Client: Which surface of the target, an Arm DNA-binding domain-containing protein from unclassified Ruegeria, does this nanobody cover?

Target: MPALNKLSSLQVKNASPGKYSDGGGLWLHKKDGDDGKWFLRVHVHGRRREMGLGALSAVSLKEAREEAEKWRPIARKGKDPIKEQERIRREAA

Starting nanobody: EVQLVESGGGLVQPGGSLRLSCVGSGRAFGKGILGWYRQAPGQEPEFLARILLLDSTFYADSVKGRFTISRDLAKSTVYLQMDYLKPEDTAVYYCNAGDVNSDEQAWGQGTQVTVSS

A model of the two together, with the target as the first chain:
Amino acid sequence: MPALNKLSSLQVKNASPGKYSDGGGLWLHKKDGDDGKWFLRVHVHGRRREMGLGALSAVSLKEAREEAEKWRPIARKGKDPIKEQERIRREAA
Amino acid sequence: EVQLVESGGGLVQPGGSLRLSCVGSGRAFGKGILGWYRQAPGQEPEFLARILLLDSTFYADSVKGRFTISRDLAKSTVYLQMDYLKPEDTAVYYCNAGDVNSDEQAWGQGTQVTVSS
């Protein structure tokens, strides 16, 4: 099992622009200042897929980790998590 | 265009309960990130609770165990159940919708909650 929970809240706050792994496919794409976004990298049918989990201003490190924990099993079952996210968003609309 | 309207605020005694509602356009709830914040006069806004697409819920330590966020997608409504209210919970309460793919957010106009004897 790959390492999880590599980042601290302080590292997230202070990171320079760039991409930072928290482990398990969870990444922070840090921008200038406090801006950034979370994304989850998974493999589905041998292809790498990346899905958005929200802006750093709207989703904390803890929240991103918990959301990733729910999406990973969906991808491991062979479902495309991006299509599943889109389906749920469409039904909520 | 996304619009959010809070309701359910009012005057309540310490130890009492209120349920806030936030009704949004259908598109607001498709953004994927719904939450509640509050702001007392002269203070910065305080995060209270958030609910995500797969129903994960998160709470600020100051309200954990007393407040519960939930939603009804069919009614385009997010709720905040507030129990065991204290005078320090007095504030304007705002709902918020954030997008999973961008930094766009929508805010409601706010509803006043006052806890006093």
């Amino acid at each position: 099992m790959p390492a999880l929970n590599k980042l601290s809240s302080l590292q997230v706050k202070n990171a320079s622009p760039g991409k930072y792994s928290d482990g398990g496919g969870l990444w922070l794409h840090k921008k200038d200042g406090d801006d950034g976004k979370w994304f989850l990298r998974v493999h589905v049918h041998g292809r790498r897929r990346e899905m958005g989990l929200g802006a750093l201003s709207a989703v904390s490190l803890k929240e991103a980790r918990e959301e990733a924990e729910k999406w990973r099993p969906i991808a491991r079952k062979g479902k495309d998590p991006i299509k599943e996210q889109e389906r749920i968003r469409r039904e909520a609309a | 265009e996304v619009q959010l309207v809070e309701s359910g605020g009012g005057l309540v005694q310490p130890g009492g309960s209120l349920r806030l509602s936030c009704v949004g356009s259908g598109r607001a709830f498709g953004k994927g990130i719904l939450g509640w914040y509050r702001q007392a006069p002269g203070q910065e806004p305080e995060f209270l609770a958030r609910i995500l697409l797969l129903d994960s819920t998160f709470y600020a330590d100051s309200v954990k165990g007393r407040f519960t966020i939930s939603r009804d997608l069919a009614k385009s409504t997010v709720y905040l159940q507030m129990d065991y209210l204290k005078p320090e919970d007095t504030a304007v309460y705002y709902c918020n919708a954030g997008d999973v793919n961008s930094d766009e957010q929508a805010w409601g106009q706010g509803t006043q909650v006052t806890v006093s004897s």

Consultant: It covers a strand and its adjoining loop, plus helical faces bearing the target's Glu63, Lys70 and Arg89. Numbering is sequential along each chain, with no antibody scheme. All structures and outcomes here are computed predictions, not measurements.

Client: Does changing the binder's Leu54 to Tyr damage the interface?

Consultant: Yes, predicted binding suffers badly. In CDR2, leucine rests against the target's Lys70 and Trp71, with a backbone hydrogen bond to Lys70. Tyrosine, perhaps too bulky, yields no reliable pose, so the starting design remains our reference.

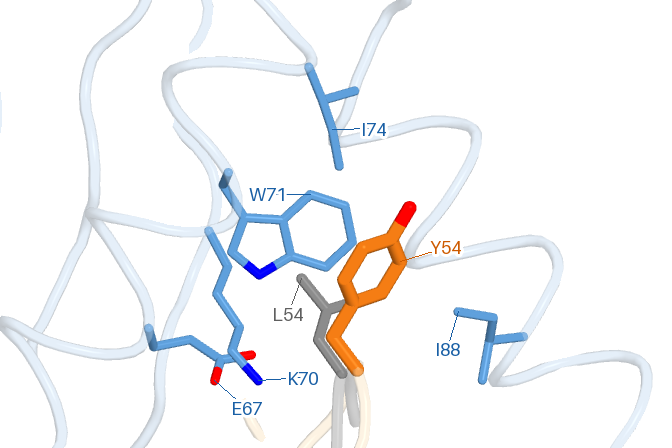
Leu54 to Tyr near the target's Lys70 and Trp71, with the old side chain gray, the new orange and target residues blue. Throughout, dashed lines are the polar contacts of just the one model drawn; the description keeps to bonds found in a majority of the models.

Client: Should the binder's Leu53 to Phe be avoided?

Consultant: Not necessarily; it looks neutral. This CDR2 residue keeps the target's Gln85 and Ile88, trading Arg89 for Trp71 and a backbone hydrogen bond to Glu67. Gains and losses may cancel, and leucine stays.

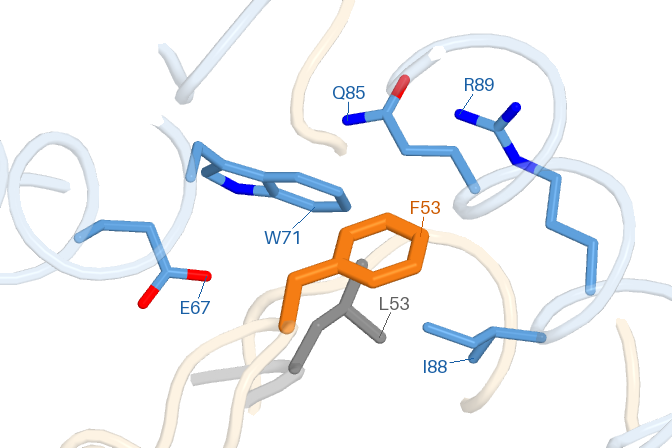
Leu53 to Phe among the target's Trp71, Gln85, Ile88 and Arg89.

Client: I only have budget for improvements. Does Asp103 to Tyr qualify?

Consultant: It qualifies; predicted binding goes up. The CDR3 aspartate only grazes the target's Ala55, whereas tyrosine lies against Lys31, Asp35, Gly36, Lys37 and Ala55. Its broad ring probably covers surface that aspartate cannot reach. This becomes the reference.

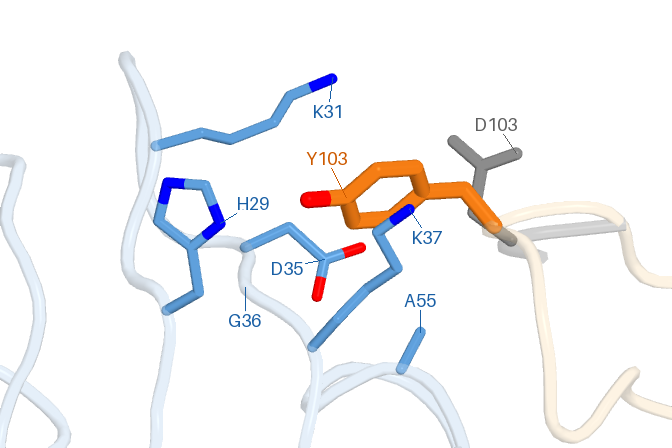
Asp103 to Tyr beside the target's Lys31, Asp35, Lys37 and Ala55.

Client: With Asp99 to Asn, is binding tightened or loosened?

Consultant: Loosened, the prediction suggests. This CDR3 aspartate forms a salt bridge with the target's Arg89. Asparagine is similar in size but neutral and loses the bridge, so charge seems to matter.

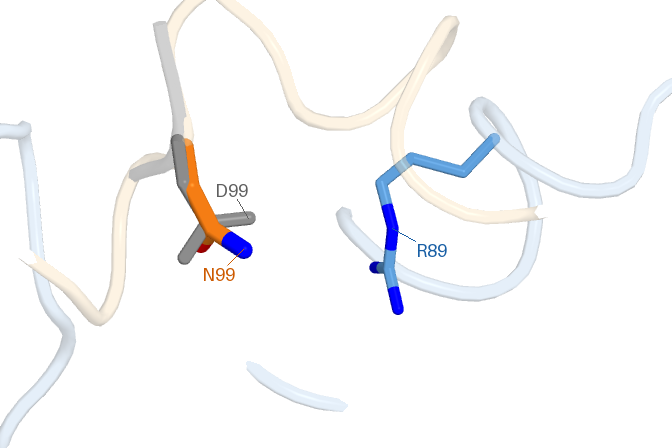
Asp99 to Asn beside the target's Arg89.

Client: Does Ser102 to Gly harm the interface?

Consultant: Yes, binding likely suffers. Serine only brushes the target's Lys37 and Ala55, and glycine just Ala55. Such light contacts explain little, though glycine may make CDR3 too flexible.

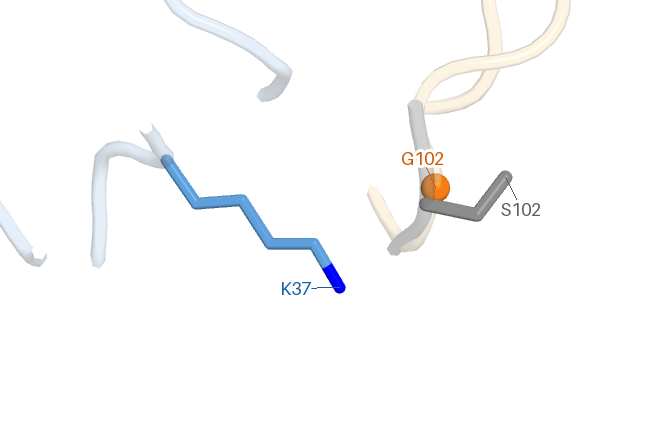
Ser102 to Gly near the target's Lys37.

Client: Should I avoid combining Gly30 to Leu, Ser56 to Thr and Asp99 to Gly?

Consultant: Yes, predicted binding drops sharply, with no dependable pose. In the reference, Gly30's backbone and Asp99 hold the target's Arg89, while Ser56 hydrogen-bonds to its Lys70. Removing the salt bridge plausibly contributes, but the blame cannot be apportioned.

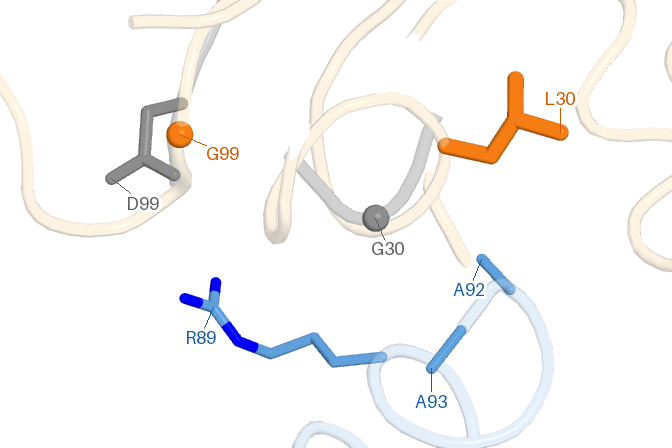
Gly30 to Leu and Asp99 to Gly near the target's Arg89, Ala92 and Ala93.

Client: Does Phe29 to Leu earn a place in my budget?

Consultant: It does; modelled binding rises, making this the reference. Phenylalanine in CDR1 leans on the target's Ala92, which leucine scarcely reaches, so the contacts don't explain the gain.

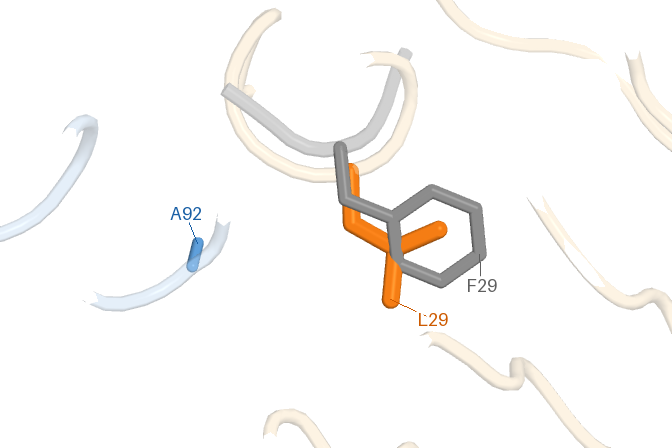
Phe29 to Leu beside the target's Ala92.

Client: Does Val100 to Gln tighten or loosen binding?

Consultant: It loosens it greatly, by the look of the prediction. Both CDR3 residues touch the target's Leu53 and pair backbones with its Gly54, but glutamine gives up valine's packing against Arg89. Leaving that arginine less covered may be the cost.

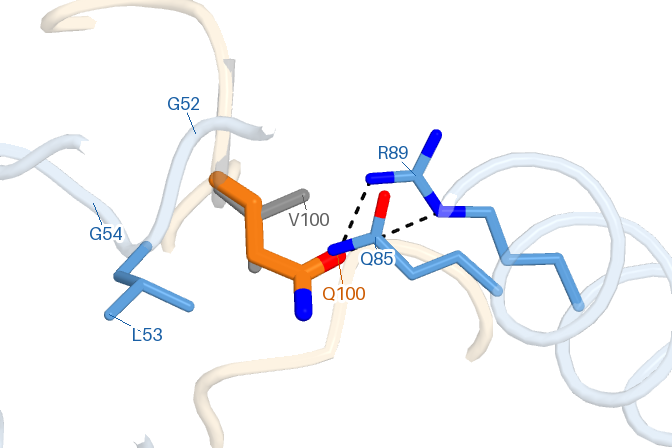
Val100 to Gln near the target's Leu53, Gly54 and Arg89.

Client: Do Ile33 to Val, Val100 to Gln and Asn101 to Val together damage the interface?

Consultant: Yes, binding likely suffers heavily. Val33 retains the target's Ala58 and Val59, Gln100 adds hydrogen bonds to Glu67 and Gln85, and Val101's backbone bonds to Lys37. Yet neither CDR3 replacement packs against Arg89, which may outweigh the new bonds.

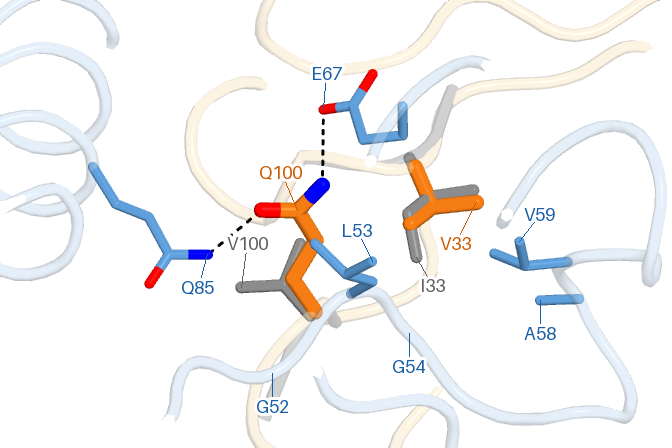
Val100 to Gln and Ile33 to Val near the target's Ala58, Val59, Glu67 and Gln85.

Client: Should I steer clear of Gly30 to Met with Phe58 to His and Ser102 to Val?

Consultant: Yes, expected binding falls steeply. Met30 preserves the backbone bond to the target's Arg89, and Val102 makes only glancing contacts. In CDR2, His58 keeps the target's Glu63 but loses phenylalanine's contact with Glu66. Reduced packing may contribute, though no replacement is isolated.

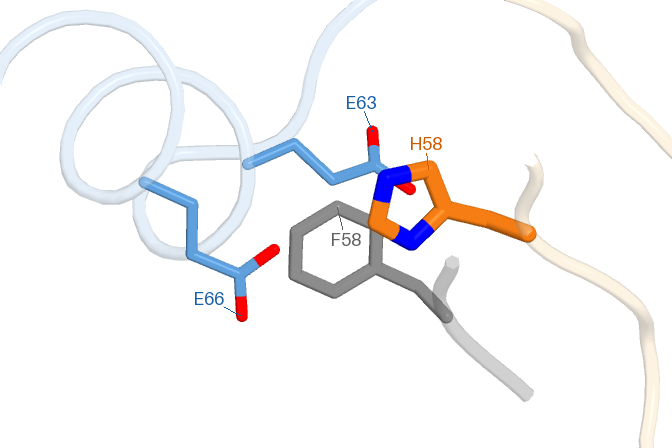
Phe58 to His beside the target's Glu63 and Glu66.

Client: Does Asn101 to Val alone qualify as an improvement?

Consultant: It doesn't; predicted binding is about flat. Valine settles against the target's Arg89, which asparagine only skims. Meanwhile the binder's Tyr103 trades the target's Lys31, Asp35 and Gly36 for Gly54 and Trp38's backbone. The exchange seems even, and the reference stands.

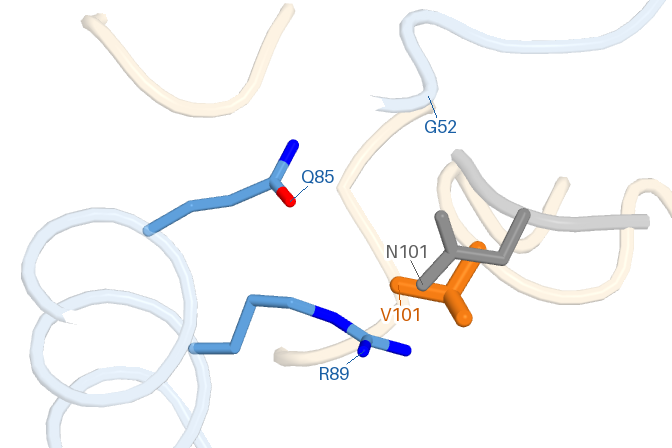
Asn101 to Val near the target's Gly52, Gln85 and Arg89.

Client: And Ile33 to Val alone, tighter or looser?

Consultant: Looser, as modelled. Both CDR1 residues meet the target's Ala58 and Val59, but valine is one carbon smaller and presumably fills this hydrophobic patch less well.

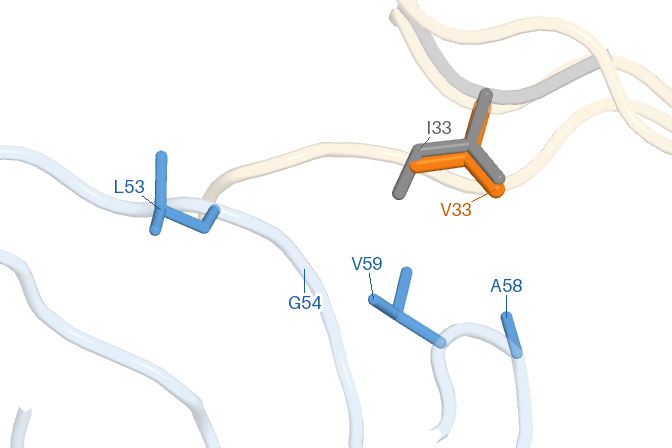
Ile33 to Val beside the target's Ala58 and Val59.

Client: Would Arg50 to Tyr hurt the interface?

Consultant: Yes, predicted binding suffers severely, and no credible pose emerges. This CDR2 arginine forms a salt bridge with the target's Glu63 and a hydrogen bond to Ala58's backbone. Tyrosine lacks the charge and probably cannot serve both partners.

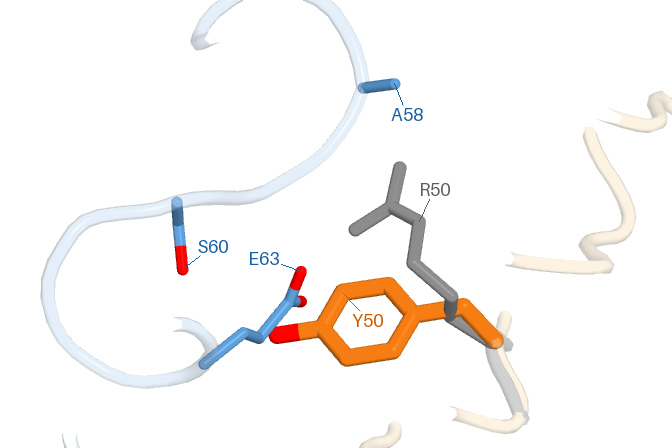
Arg50 to Tyr, laid onto the earlier design's pose, near the target's Ala58, Ser60 and Glu63.

Client: Should the binder's Lys31 to Tyr, with Val100 to Gln and Asn101 to Val, be avoided?

Consultant: No, it boosts predicted binding and becomes the reference. In CDR1, Tyr31 makes a backbone hydrogen bond to the target's Arg89, which lysine hardly reaches. Gln100 pairs backbones with the target's Leu53 and Gly54 and bonds to Gln85, while Val101 takes over the packing against Arg89. Alone, Gln100 does badly and Val101 is neutral, so they may depend on each other and on Tyr31, whose separate effect is unknown.

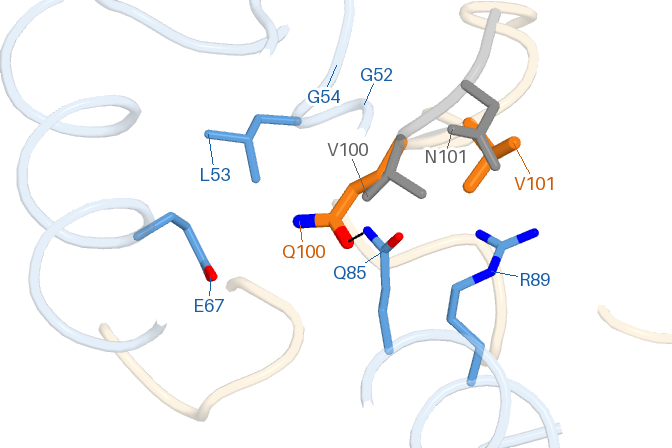
Val100 to Gln and Asn101 to Val near the target's Leu53, Gly54, Gln85 and Arg89.

Client: Is Leu54 to Gln with Phe58 to Arg and Gln100 to Ile worth my budget?

Consultant: It isn't; computed binding goes far down. Gln54 keeps leucine's contacts, but Arg58 loses the target's Lys62 and Glu66, and Ile100 loses the bonds to its Gln85 and Leu53. The binder's Tyr31 also releases Arg89. Any of these losses could contribute.

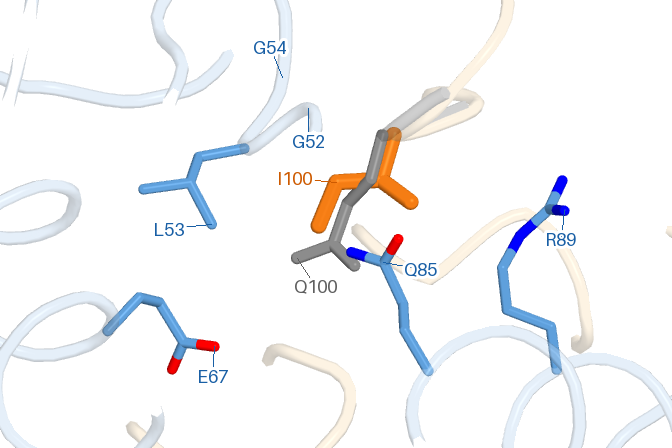
Gln100 to Ile near the target's Leu53, Gly54 and Gln85.

Client: On this reference, does Leu54 to Tyr tighten or loosen binding?

Consultant: It looks much looser in the prediction. Tyrosine touches the target's Lys70, Trp71 and now Ile88, but the backbone bond to Lys70 disappears, as do the binder's bonds from Tyr31 to Arg89 and Leu53 to Glu67. The ring may push the binder out of position.

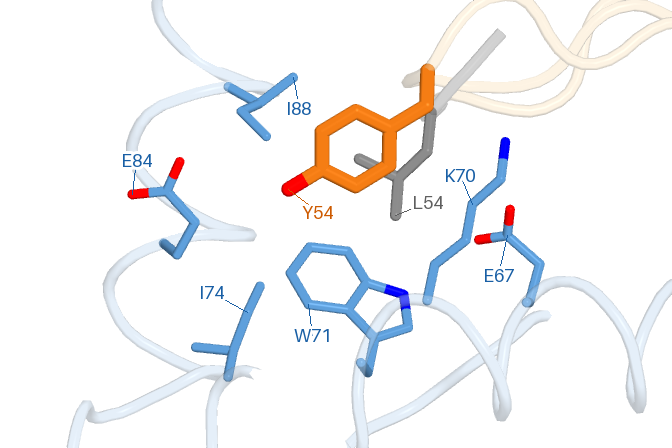
Leu54 to Tyr near the target's Lys70, Trp71 and Ile88.

Client: Does Tyr103 to Arg damage the interface?

Consultant: Yes, binding likely suffers. Arginine gains a salt bridge with the target's Asp35, but sits near its positive Lys31 and loses Gly54 and the bond to Trp38's backbone. A neutral ring seems better suited to this mixed-charge patch.

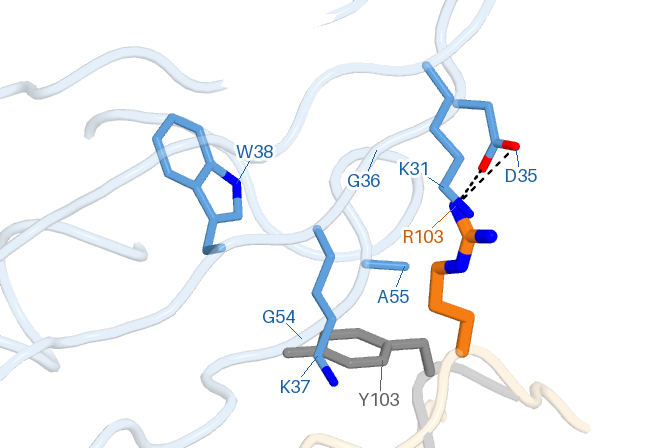
Tyr103 to Arg among the target's Lys31, Asp35, Lys37 and Trp38.

Client: Which design is best overall?

Consultant: The one carrying Phe29 to Leu, Lys31 to Tyr, Val100 to Gln, Asn101 to Val and Asp103 to Tyr. Its interface is confidently modelled, and its predicted binding far exceeds the starting design's.

Final nanobody: EVQLVESGGGLVQPGGSLRLSCVGSGRALGYGILGWYRQAPGQEPEFLARILLLDSTFYADSVKGRFTISRDLAKSTVYLQMDYLKPEDTAVYYCNAGDQVSYEQAWGQGTQVTVSS

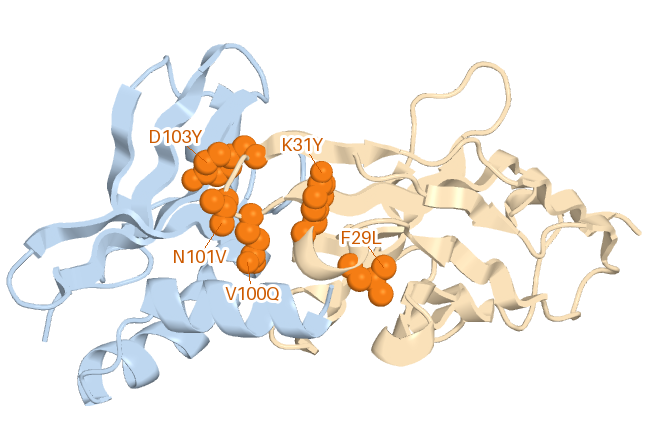
The final complex, with the target pale blue, the binder pale orange and side chains differing from the start as orange spheres.

Client: What does this target want from a binder?

Consultant: The predictions favor complementary charges, with the binder's Arg50 facing the target's Glu63 and Asp99 facing Arg89. That arginine also seems to want nonpolar cover from binder position 100 or 101, and accepts backbone bonds from CDR1. Gln100 is favored only alongside Tyr31 and Val101.

Elsewhere on the binder, they favor isoleucine at 33 against the target's Ala58 and Val59, leucine at 54 against Lys70 and Trp71, and tyrosine at 103 against Lys37 and Ala55. Leucine is preferred at 29, position 53 accepts leucine or phenylalanine, and Phe58 appears worth keeping, though it changes only in combinations. They argue against breaking either salt bridge, tyrosine at 54, valine at 33, glycine at 102 and arginine at 103.